A phenylalanine on a helix of Piscirickettsia thioredoxin lay at the heart of this site, met by aromatic rings from both CDR1 and CDR3 of the starting nanobody. Around it were acidic helical residues, a hydrophobic strand and, farther off, the target's C-terminal tail.

Target sequence: METLLCLTNENFDQTVEDNELTVVEFHADWCEPCRSFDKVFVEVAKEHADVVFAKIDTEKEVELAREFHVRSIPRLMIFKKNVVVADQTGELPFDVVNDLIKQAKSLDMSDIHQHMAKQFLS

Starting nanobody: QVQLQESGGGLVQAGGSLRLSCAASGRTRYINAYGWFRKAPGKEREFVAAIVRIDDTTYYADSVKGRFAFSRDNAKNTVYLQMNSLKPEDTAVYYCVASFSLGRDLSDPESYYYWGQGTQVTVSS

Modelled complex:
Amino acid sequence: METLLCLTNENFDQTVEDNELTVVEFHADWCEPCRSFDKVFVEVAKEHADVVFAKIDTEKEVELAREFHVRSIPRLMIFKKNVVVADQTGELPFDVVNDLIKQAKSLDMSDIHQHMAKQFLS
Amino acid sequence: QVQLQESGGGLVQAGGSLRLSCAASGRTRYINAYGWFRKAPGKEREFVAAIVRIDDTTYYADSVKGRFAFSRDNAKNTVYLQMNSLKPEDTAVYYCVASFSLGRDLSDPESYYYWGQGTQVTVSS
Repeated sequence: METLLCLTNENFDQTVEDNELTVVEFHADWCEPCRSFDKVFVEVAKEHADVVFAKIDTEKEVELAREFHVRSIPRLMIFKKNVVVADQTGELPFDVVNDLIKQAKSLDMSDIHQHMAKQFLS
Repeated sequence: QVQLQESGGGLVQAGGSLRLSCAASGRTRYINAYGWFRKAPGKEREFVAAIVRIDDTTYYADSVKGRFAFSRDNAKNTVYLQMNSLKPEDTAVYYCVASFSLGRDLSDPESYYYWGQGTQVTVSS
């Protein structure tokens, strides 16, 4: 099921809580790279009907953009069980976004600290 | 926005103990990790400890292992750093920090988006 939602400060928390995976793009109408990335976003969504794909308009949702420290757009975040498991800035190709989602689907939440430990010890 | 408020710093003699607290407020649901960093005059910010929200796994800098214990009270949105066997070289401003992103190096200060104001810890000889 392809789902493209417009997230606001009012529905953001419930959307992330209600779904196993939520893929969020931060964007703005004036942002040409965002418009180009929107095409990739839609195409990836077709491959993952079980995942919620949503967009946040940073011009309208200033509080959300500030709370997630969004300094550049487009920006992609993937939420799993209220945890940001992927966070990328910039226009991404299809294969990169698709791989991030596949990794998020396969991520065992009991193993998250081991991923952080690798980063910590490196 | 997430805000972090430290407390519990002060002056203590070597060998003594202090407990630092950090209260978090705002949209804290998405915080993935909390940490403590410290800054002494003339030194770079130093990683002290981190705790992962999902399972309370803790990580420590080698210089504090066995002496410091990091814990979290989810009901109060508060994290604690119990500092025992304090040494003069532990003297620093201690900063509570938070990150919502997973997969970053928890020992890197650039991994943390939210920083408290800092609390001074002074350990006299």

Every structure and binding outcome here came from computation, with no experimental measurement. Residues are numbered sequentially along each chain, without an antibody scheme.

That phenylalanine, the target's Phe68, touched binder residues Tyr30 and Phe100. Nearby, the target's Asp13 and Glu67 made polar contacts with the nanobody, while CDR2 and part of CDR3 rested against the tail. Each variant was built on, and compared with, the best design so far, called the parent sequence.

The first variant combined Arg27→Leu in CDR1 with Thr57→His in CDR2. Arg27 had formed salt bridges with the target's Asp13 and Glu67 and a hydrogen bond to Asn9, while Thr57 had touched the target's His113. The pair ranked far worse, and the nanobody could not be placed reliably. Losing a positive charge at an acidic patch was a plausible cause, though this variant could not separate the mutations.

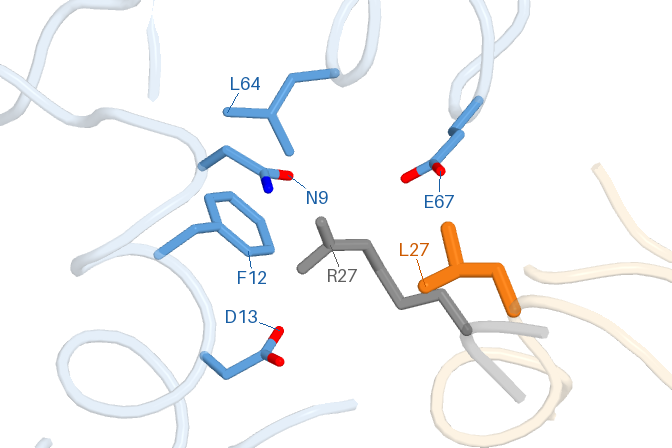
Arg27→Leu near Asn9, Asp13 and Glu67, with the old side chain in gray, the new one in orange and target residues in blue. Throughout, dashed lines are the polar contacts of just the one model drawn; a bond that most other predictions lack is treated as absent in the text.

Arg27→Gly removed the same arginine side chain and changed nothing else. Predicted binding was sharply reduced, again without a dependable model of the complex. This isolated Arg27 and suggested that its long, charged side chain anchored CDR1, although glycine may also have loosened the loop.

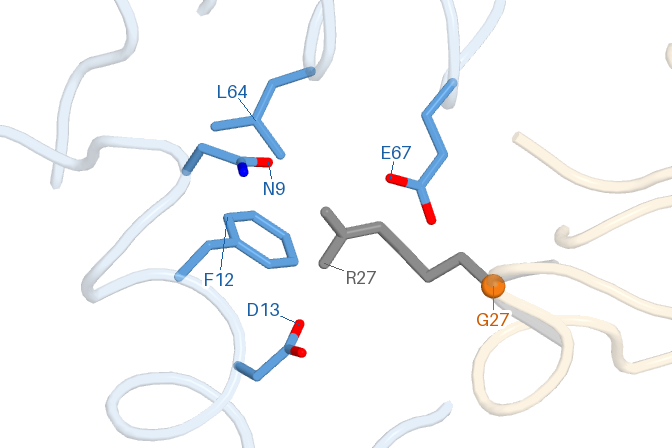
Arg27→Gly beside the target's Asn9, Asp13 and Glu67.

In CDR3, Asp105→Thr replaced a residue that lay against the target's Gln119. Predicted binding was essentially unchanged, and the starting design remained the parent sequence. Threonine only grazed Gln119 and Phe120, so the aspartate had probably contributed little.

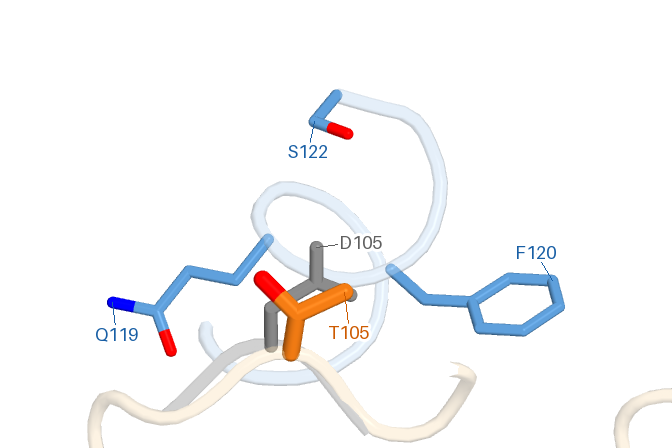
Asp105→Thr with the target's Gln119, Phe120 and Ser122.

Tyr113→His altered a CDR3 ring that leaned on the target's His69. This variant ranked better and became the parent sequence. The new histidine hydrogen-bonded to His69 through its own backbone. Elsewhere in the binder, the Val2 backbone and Tyr114 gained hydrogen bonds to the target's Glu67, Ser101 met the target's Val84, and Arg27 lost its salt bridge to Glu67. The smaller ring may have let the whole neighborhood settle differently.

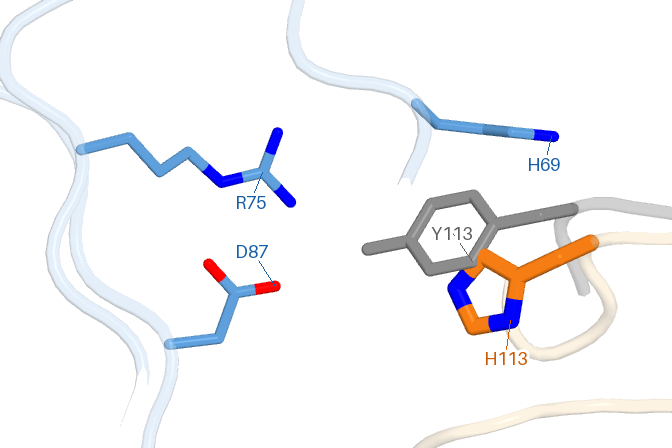
Tyr113→His near the target's His69, Arg75 and Asp87.

Gly103→Asn added a side chain where CDR3 skimmed the target's Met116 and Gln119. The ranking hardly moved, and the mutation was not kept. Asparagine made only faint contact with Met116, apparently finding no partner for its amide.

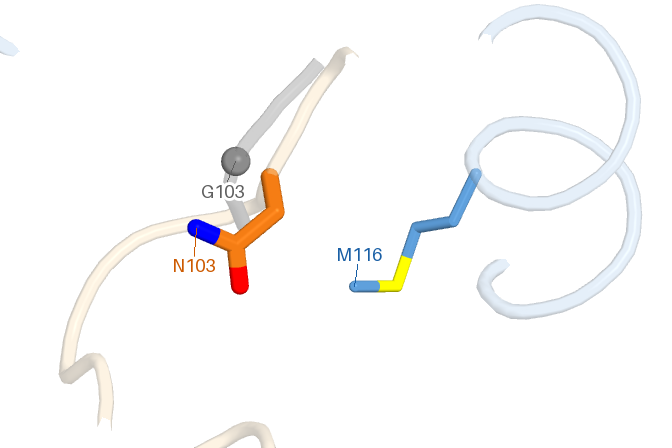
Gly103→Asn next to the target's Met116.

Tyr59→Phe in CDR2 came together with Arg104→Ser in CDR3. Tyr59 had contacted the target's Ala117 and Phe120 and hydrogen-bonded to the Ala117 backbone, while the backbone of Arg104 had bonded to the target's Gln119. The variant was expected to bind about as well as the parent sequence, which stayed in place. Phenylalanine kept the ring contacts, serine brushed Met116 and Gln119, and the binder's Gln1 reached the target's Arg66. Both lost hydrogen bonds seemed dispensable, perhaps because water could replace them.

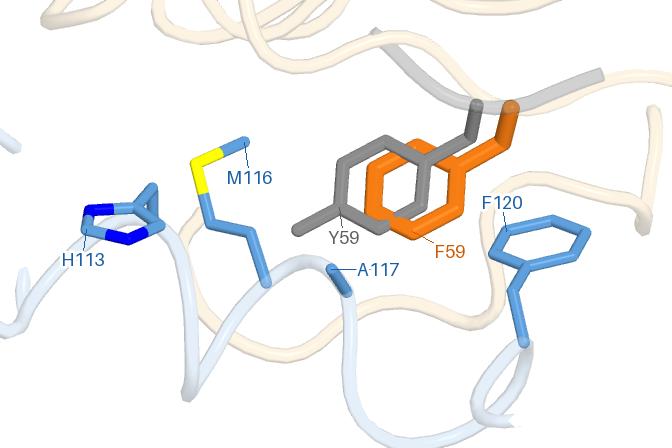
Tyr59→Phe among the target's His113, Met116, Ala117 and Phe120.

Ile54→Arg changed a CDR2 residue in only glancing contact with the target's Met109. Predicted binding improved, and the arginine was carried forward. It donated a hydrogen bond to the backbone of the target's Lys81, suggesting that a long polar side chain could reach a partner unavailable to isoleucine.

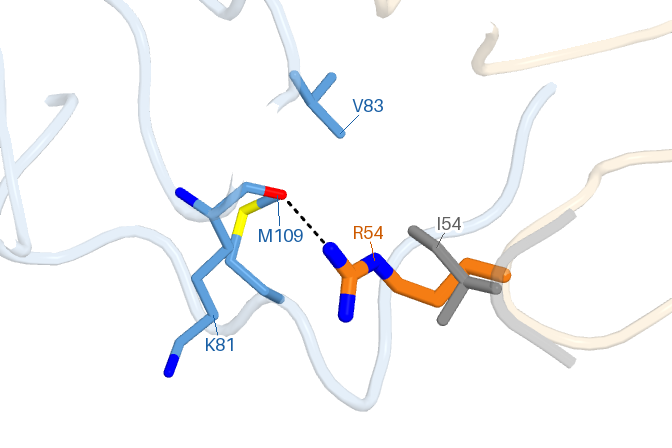
Ile54→Arg with the target's Lys81, Val83 and Met109.

At the end of CDR3, Tyr114→Gln replaced a residue hydrogen-bonded to both the backbone and side chain of the target's Glu67. The mutation was predicted to impair binding severely. No trustworthy arrangement of the complex emerged. Glutamine can also form hydrogen bonds, but it probably lacked the reach and rigidity of the tyrosine ring.

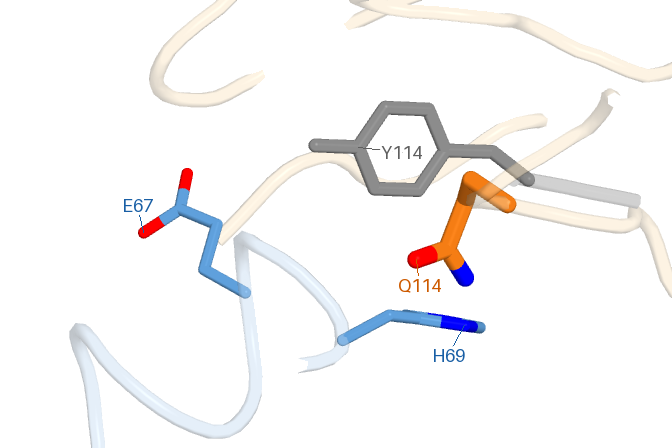
Tyr114→Gln beside the target's Glu67 and His69.

Arg29→Leu in CDR1 was paired with Ser107→Pro in CDR3. Arg29 had touched the target's Asp13 and formed a salt bridge with Glu17, whereas Ser107 had no consistent partner. This variant ranked far worse. Leucine lay against the target's Glu17 and Asn82, and proline against its Phe120. The lost salt bridge could explain the drop, but so could proline's restriction of the CDR3 backbone.

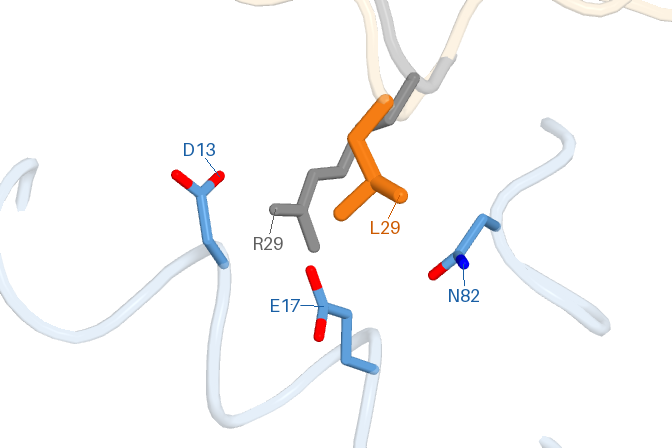
Arg29→Leu near the target's Asp13, Glu17 and Asn82.

Leu102→Tyr and Arg104→Leu both fell in CDR3. Leu102 had shared a backbone hydrogen bond with the target's Val84 and contacted Val85 and Ile112, and Arg104 by now formed a salt bridge with the target's Asp87. The result was expected to be a stronger binder, and both mutations entered the parent sequence. Tyr102 kept the Val84 and Val85 interactions, reached the target's Leu107 and Met109, and hydrogen-bonded to the Asp111 backbone. Leu104 gave up the salt bridge and scarcely met the target's His115. The contacts pointed toward the tyrosine, but this pair alone could not assign credit.

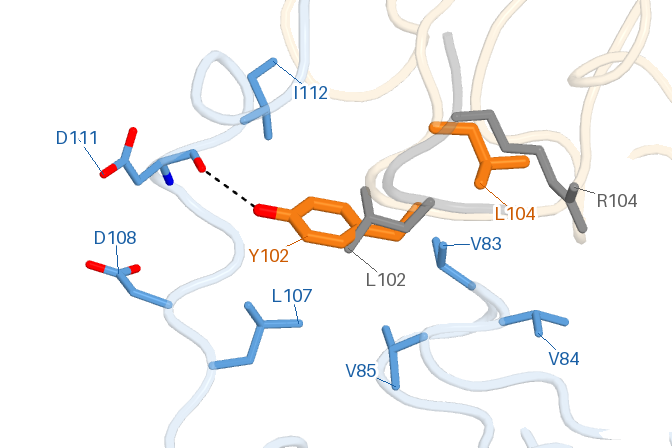
Leu102→Tyr and Arg104→Leu with the target's Val84, Val85, Leu107, Asp111 and Ile112.

Phe100→Met exchanged the CDR3 ring nestled among the target's Phe68, Met77 and Val84 for a flexible chain. Predicted binding was greatly reduced. Methionine retained Phe68, Val84 and the backbone pairing with Val84, but it missed Met77, and the binder's Tyr114 lost its bond to the Glu67 side chain. Hydrophobicity alone seemed insufficient for a patch that a broad, flat ring could fill.

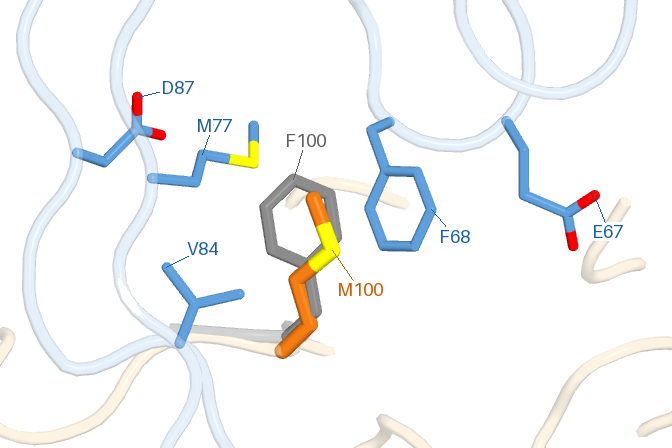
Phe100→Met among the target's Glu67, Phe68, Met77 and Val84.

Phe100→Trp enlarged that same ring, while His113→Gln replaced the binder histidine whose backbone bonded to the target's His69. Together they ranked worse than the parent sequence. Tryptophan preserved the phenylalanine's contacts and added His69, but glutamine made little contact with His69, and the binder's Gln1 no longer rested against the target's Glu67. From this variant alone, either mutation could have been responsible.

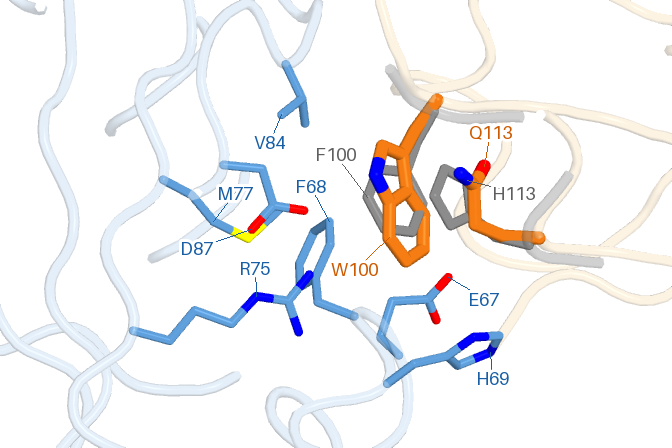
Phe100→Trp and His113→Gln near the target's Phe68, His69, Met77 and Val84.

Tyr102→Leu restored the original residue while keeping Leu104, removing the ring that reached the target's Leu107, Met109 and Asp111. The reversion was expected to be a weaker binder, so tyrosine stayed. Leucine held the Val84 backbone bond and touched the target's Val85, Ile112 and His115. CDR2 gained contacts with the target's Ile112 and His113, while Gln1 lost its packing against Glu67. This comparison isolated a benefit from Tyr102, probably because it combined a large nonpolar surface with a hydrogen-bonding tip.

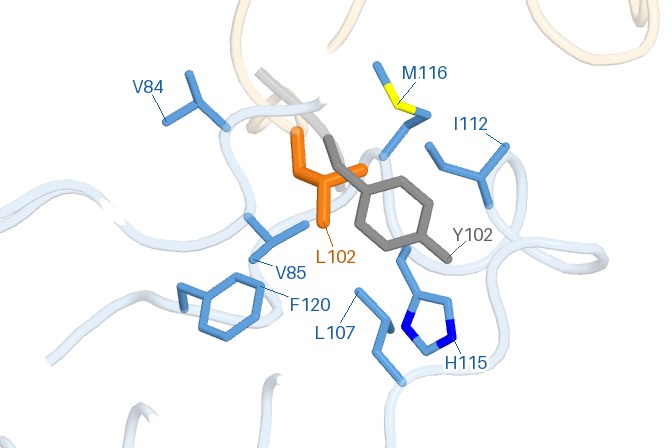
Tyr102→Leu with the target's Val84, Val85, Leu107, Ile112 and His115.

Phe100→Trp was then made alone, at the patch formed by the target's Phe68, Met77 and Val84. Predicted binding stayed about level, and phenylalanine was retained. Tryptophan again added His69, while the binder lost the Gln1 packing against Glu67 and the backbone bond from its His113 to His69. The larger ring was therefore tolerated, implicating His113→Gln in the earlier pair, at least alongside tryptophan. Because the His69 bond vanished here without cost, the contacts did not explain the preference for histidine.

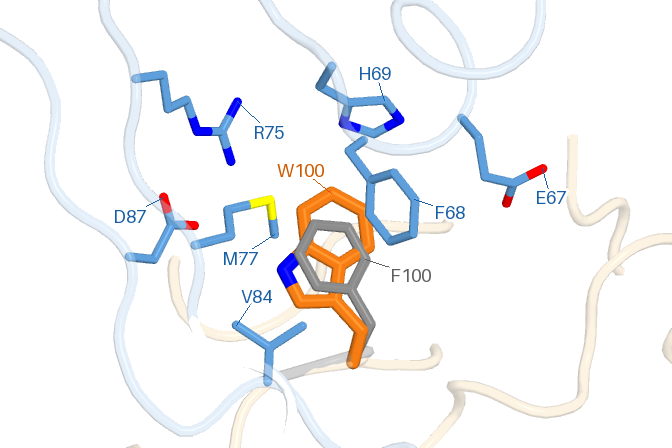
Phe100→Trp beside the target's Phe68, His69, Met77 and Val84.

Tyr30→Arg and Leu106→Asp introduced charges into CDR1 and CDR3. Tyr30 had sat among the target's Phe12, Val16, Phe68, Phe79 and Asn82 and hydrogen-bonded to Asp13, and Leu106 had touched the target's Met116. The variant ranked far worse and gave no credible bound model. Both mutations put charge against largely nonpolar surfaces, where shedding water is costly, so either or both may have been to blame.

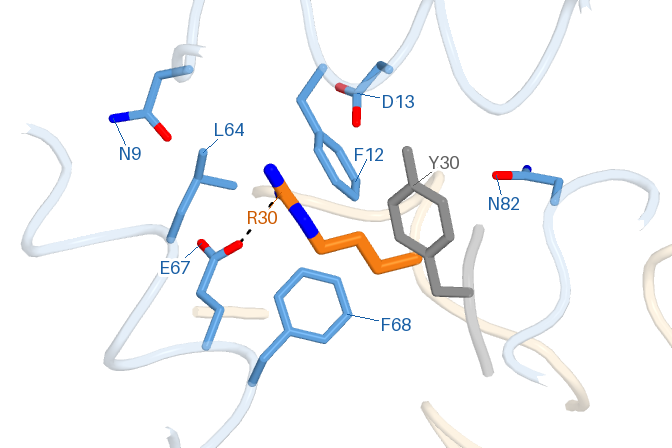
Tyr30→Arg near the target's Phe12, Asp13, Phe68 and Asn82.

Tyr30→Trp placed a larger ring in the same pocket, and Tyr59→Gly removed a ring that now lay against the target's Met116, Phe120 and Leu121. The combination was predicted to impair binding heavily. Tryptophan kept most of the pocket contacts but lost Phe79 and the Asp13 hydrogen bond, while glycine was left almost clear of the tail. A poorer pocket fit and lost tail packing were both plausible, and neither was tested alone.

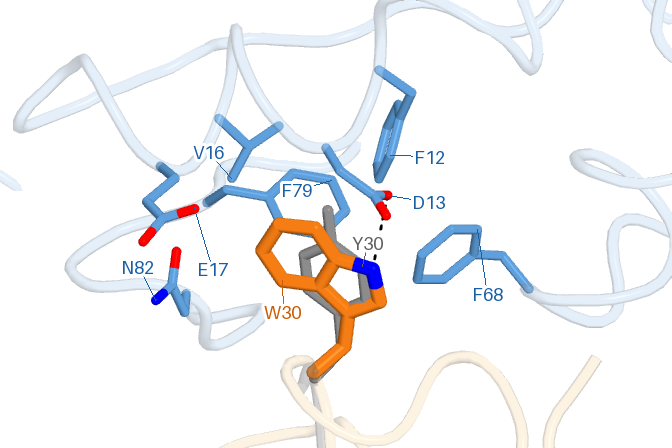
Tyr30→Trp among the target's Phe12, Asp13, Val16, Phe68 and Phe79.

Arg27→Val and Arg29→Thr replaced both CDR1 arginines. Arg27 had bonded to the target's Asn9, touched Glu67 and formed a salt bridge with Asp13, while Arg29 had paired with Glu17. Predicted binding fell steeply, and the nanobody's position became uncertain. As with the earlier mutations at these positions, the result was consistent with an acidic helix favoring positive partners.

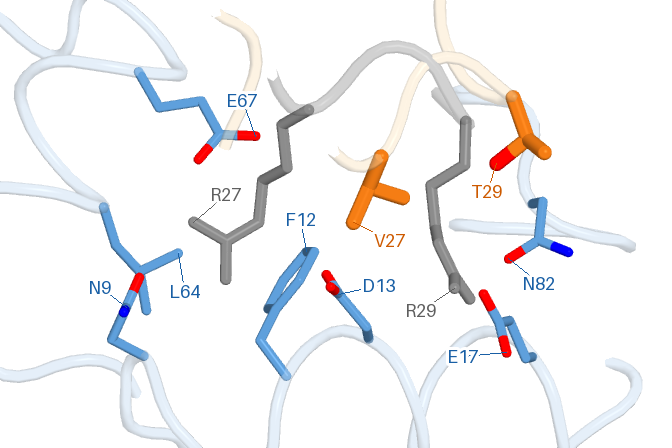
Arg27→Val and Arg29→Thr with the target's Asn9, Asp13, Glu17 and Glu67.

The best design overall carried Ile54→Arg, Leu102→Tyr, Arg104→Leu and Tyr113→His. It ranked far better than the starting nanobody, and its interface was modelled with confidence.

Final sequence: QVQLQESGGGLVQAGGSLRLSCAASGRTRYINAYGWFRKAPGKEREFVAAIVRRDDTTYYADSVKGRFAFSRDNAKNTVYLQMNSLKPEDTAVYYCVASFSYGLDLSDPESYHYWGQGTQVTVSS

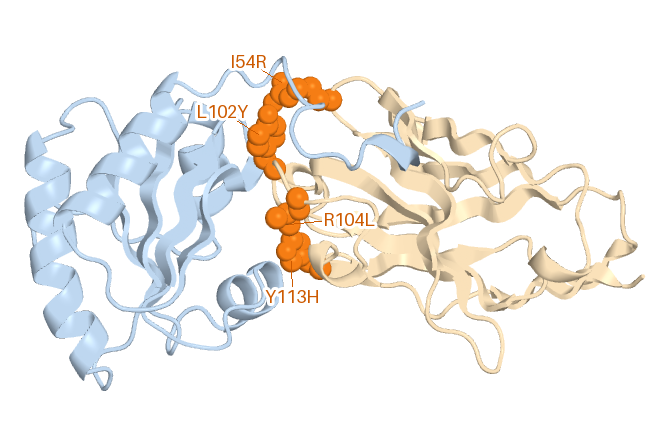
The whole final complex, with the target in pale blue, the binder in pale orange and side chains that differ from the start as orange spheres.

The predictions favored an aromatic core bordered by well-placed polar groups. Binder position 100 needed a ring, phenylalanine or tryptophan, against the target's Phe68, Met77 and Val84. Tyrosine was preferred at 102, extending from the backbone pairing at Val84 toward the tail, and at 114, where it bonded to Glu67. Arg27 was the best-supported partner for the acidic helix. Arg29 opposite Glu17 and Tyr30 in the hydrophobic pocket also looked worth keeping, though their evidence came only from paired mutations.

At the rim, the predictions favored histidine at binder position 113 and arginine at 54, although Arg54 ended up against Met109 without its Lys81 bond. Positions 103 to 105 accepted the substitutions tried, and position 59 accepted phenylalanine. The changes to avoid were those that accompanied the largest predicted losses: stripping positive charge from CDR1, replacing the rings at 100 or 114 with flexible chains and, less certainly, disturbing Tyr30, removing the ring at 59, or placing a charge at 106 or a proline at 107.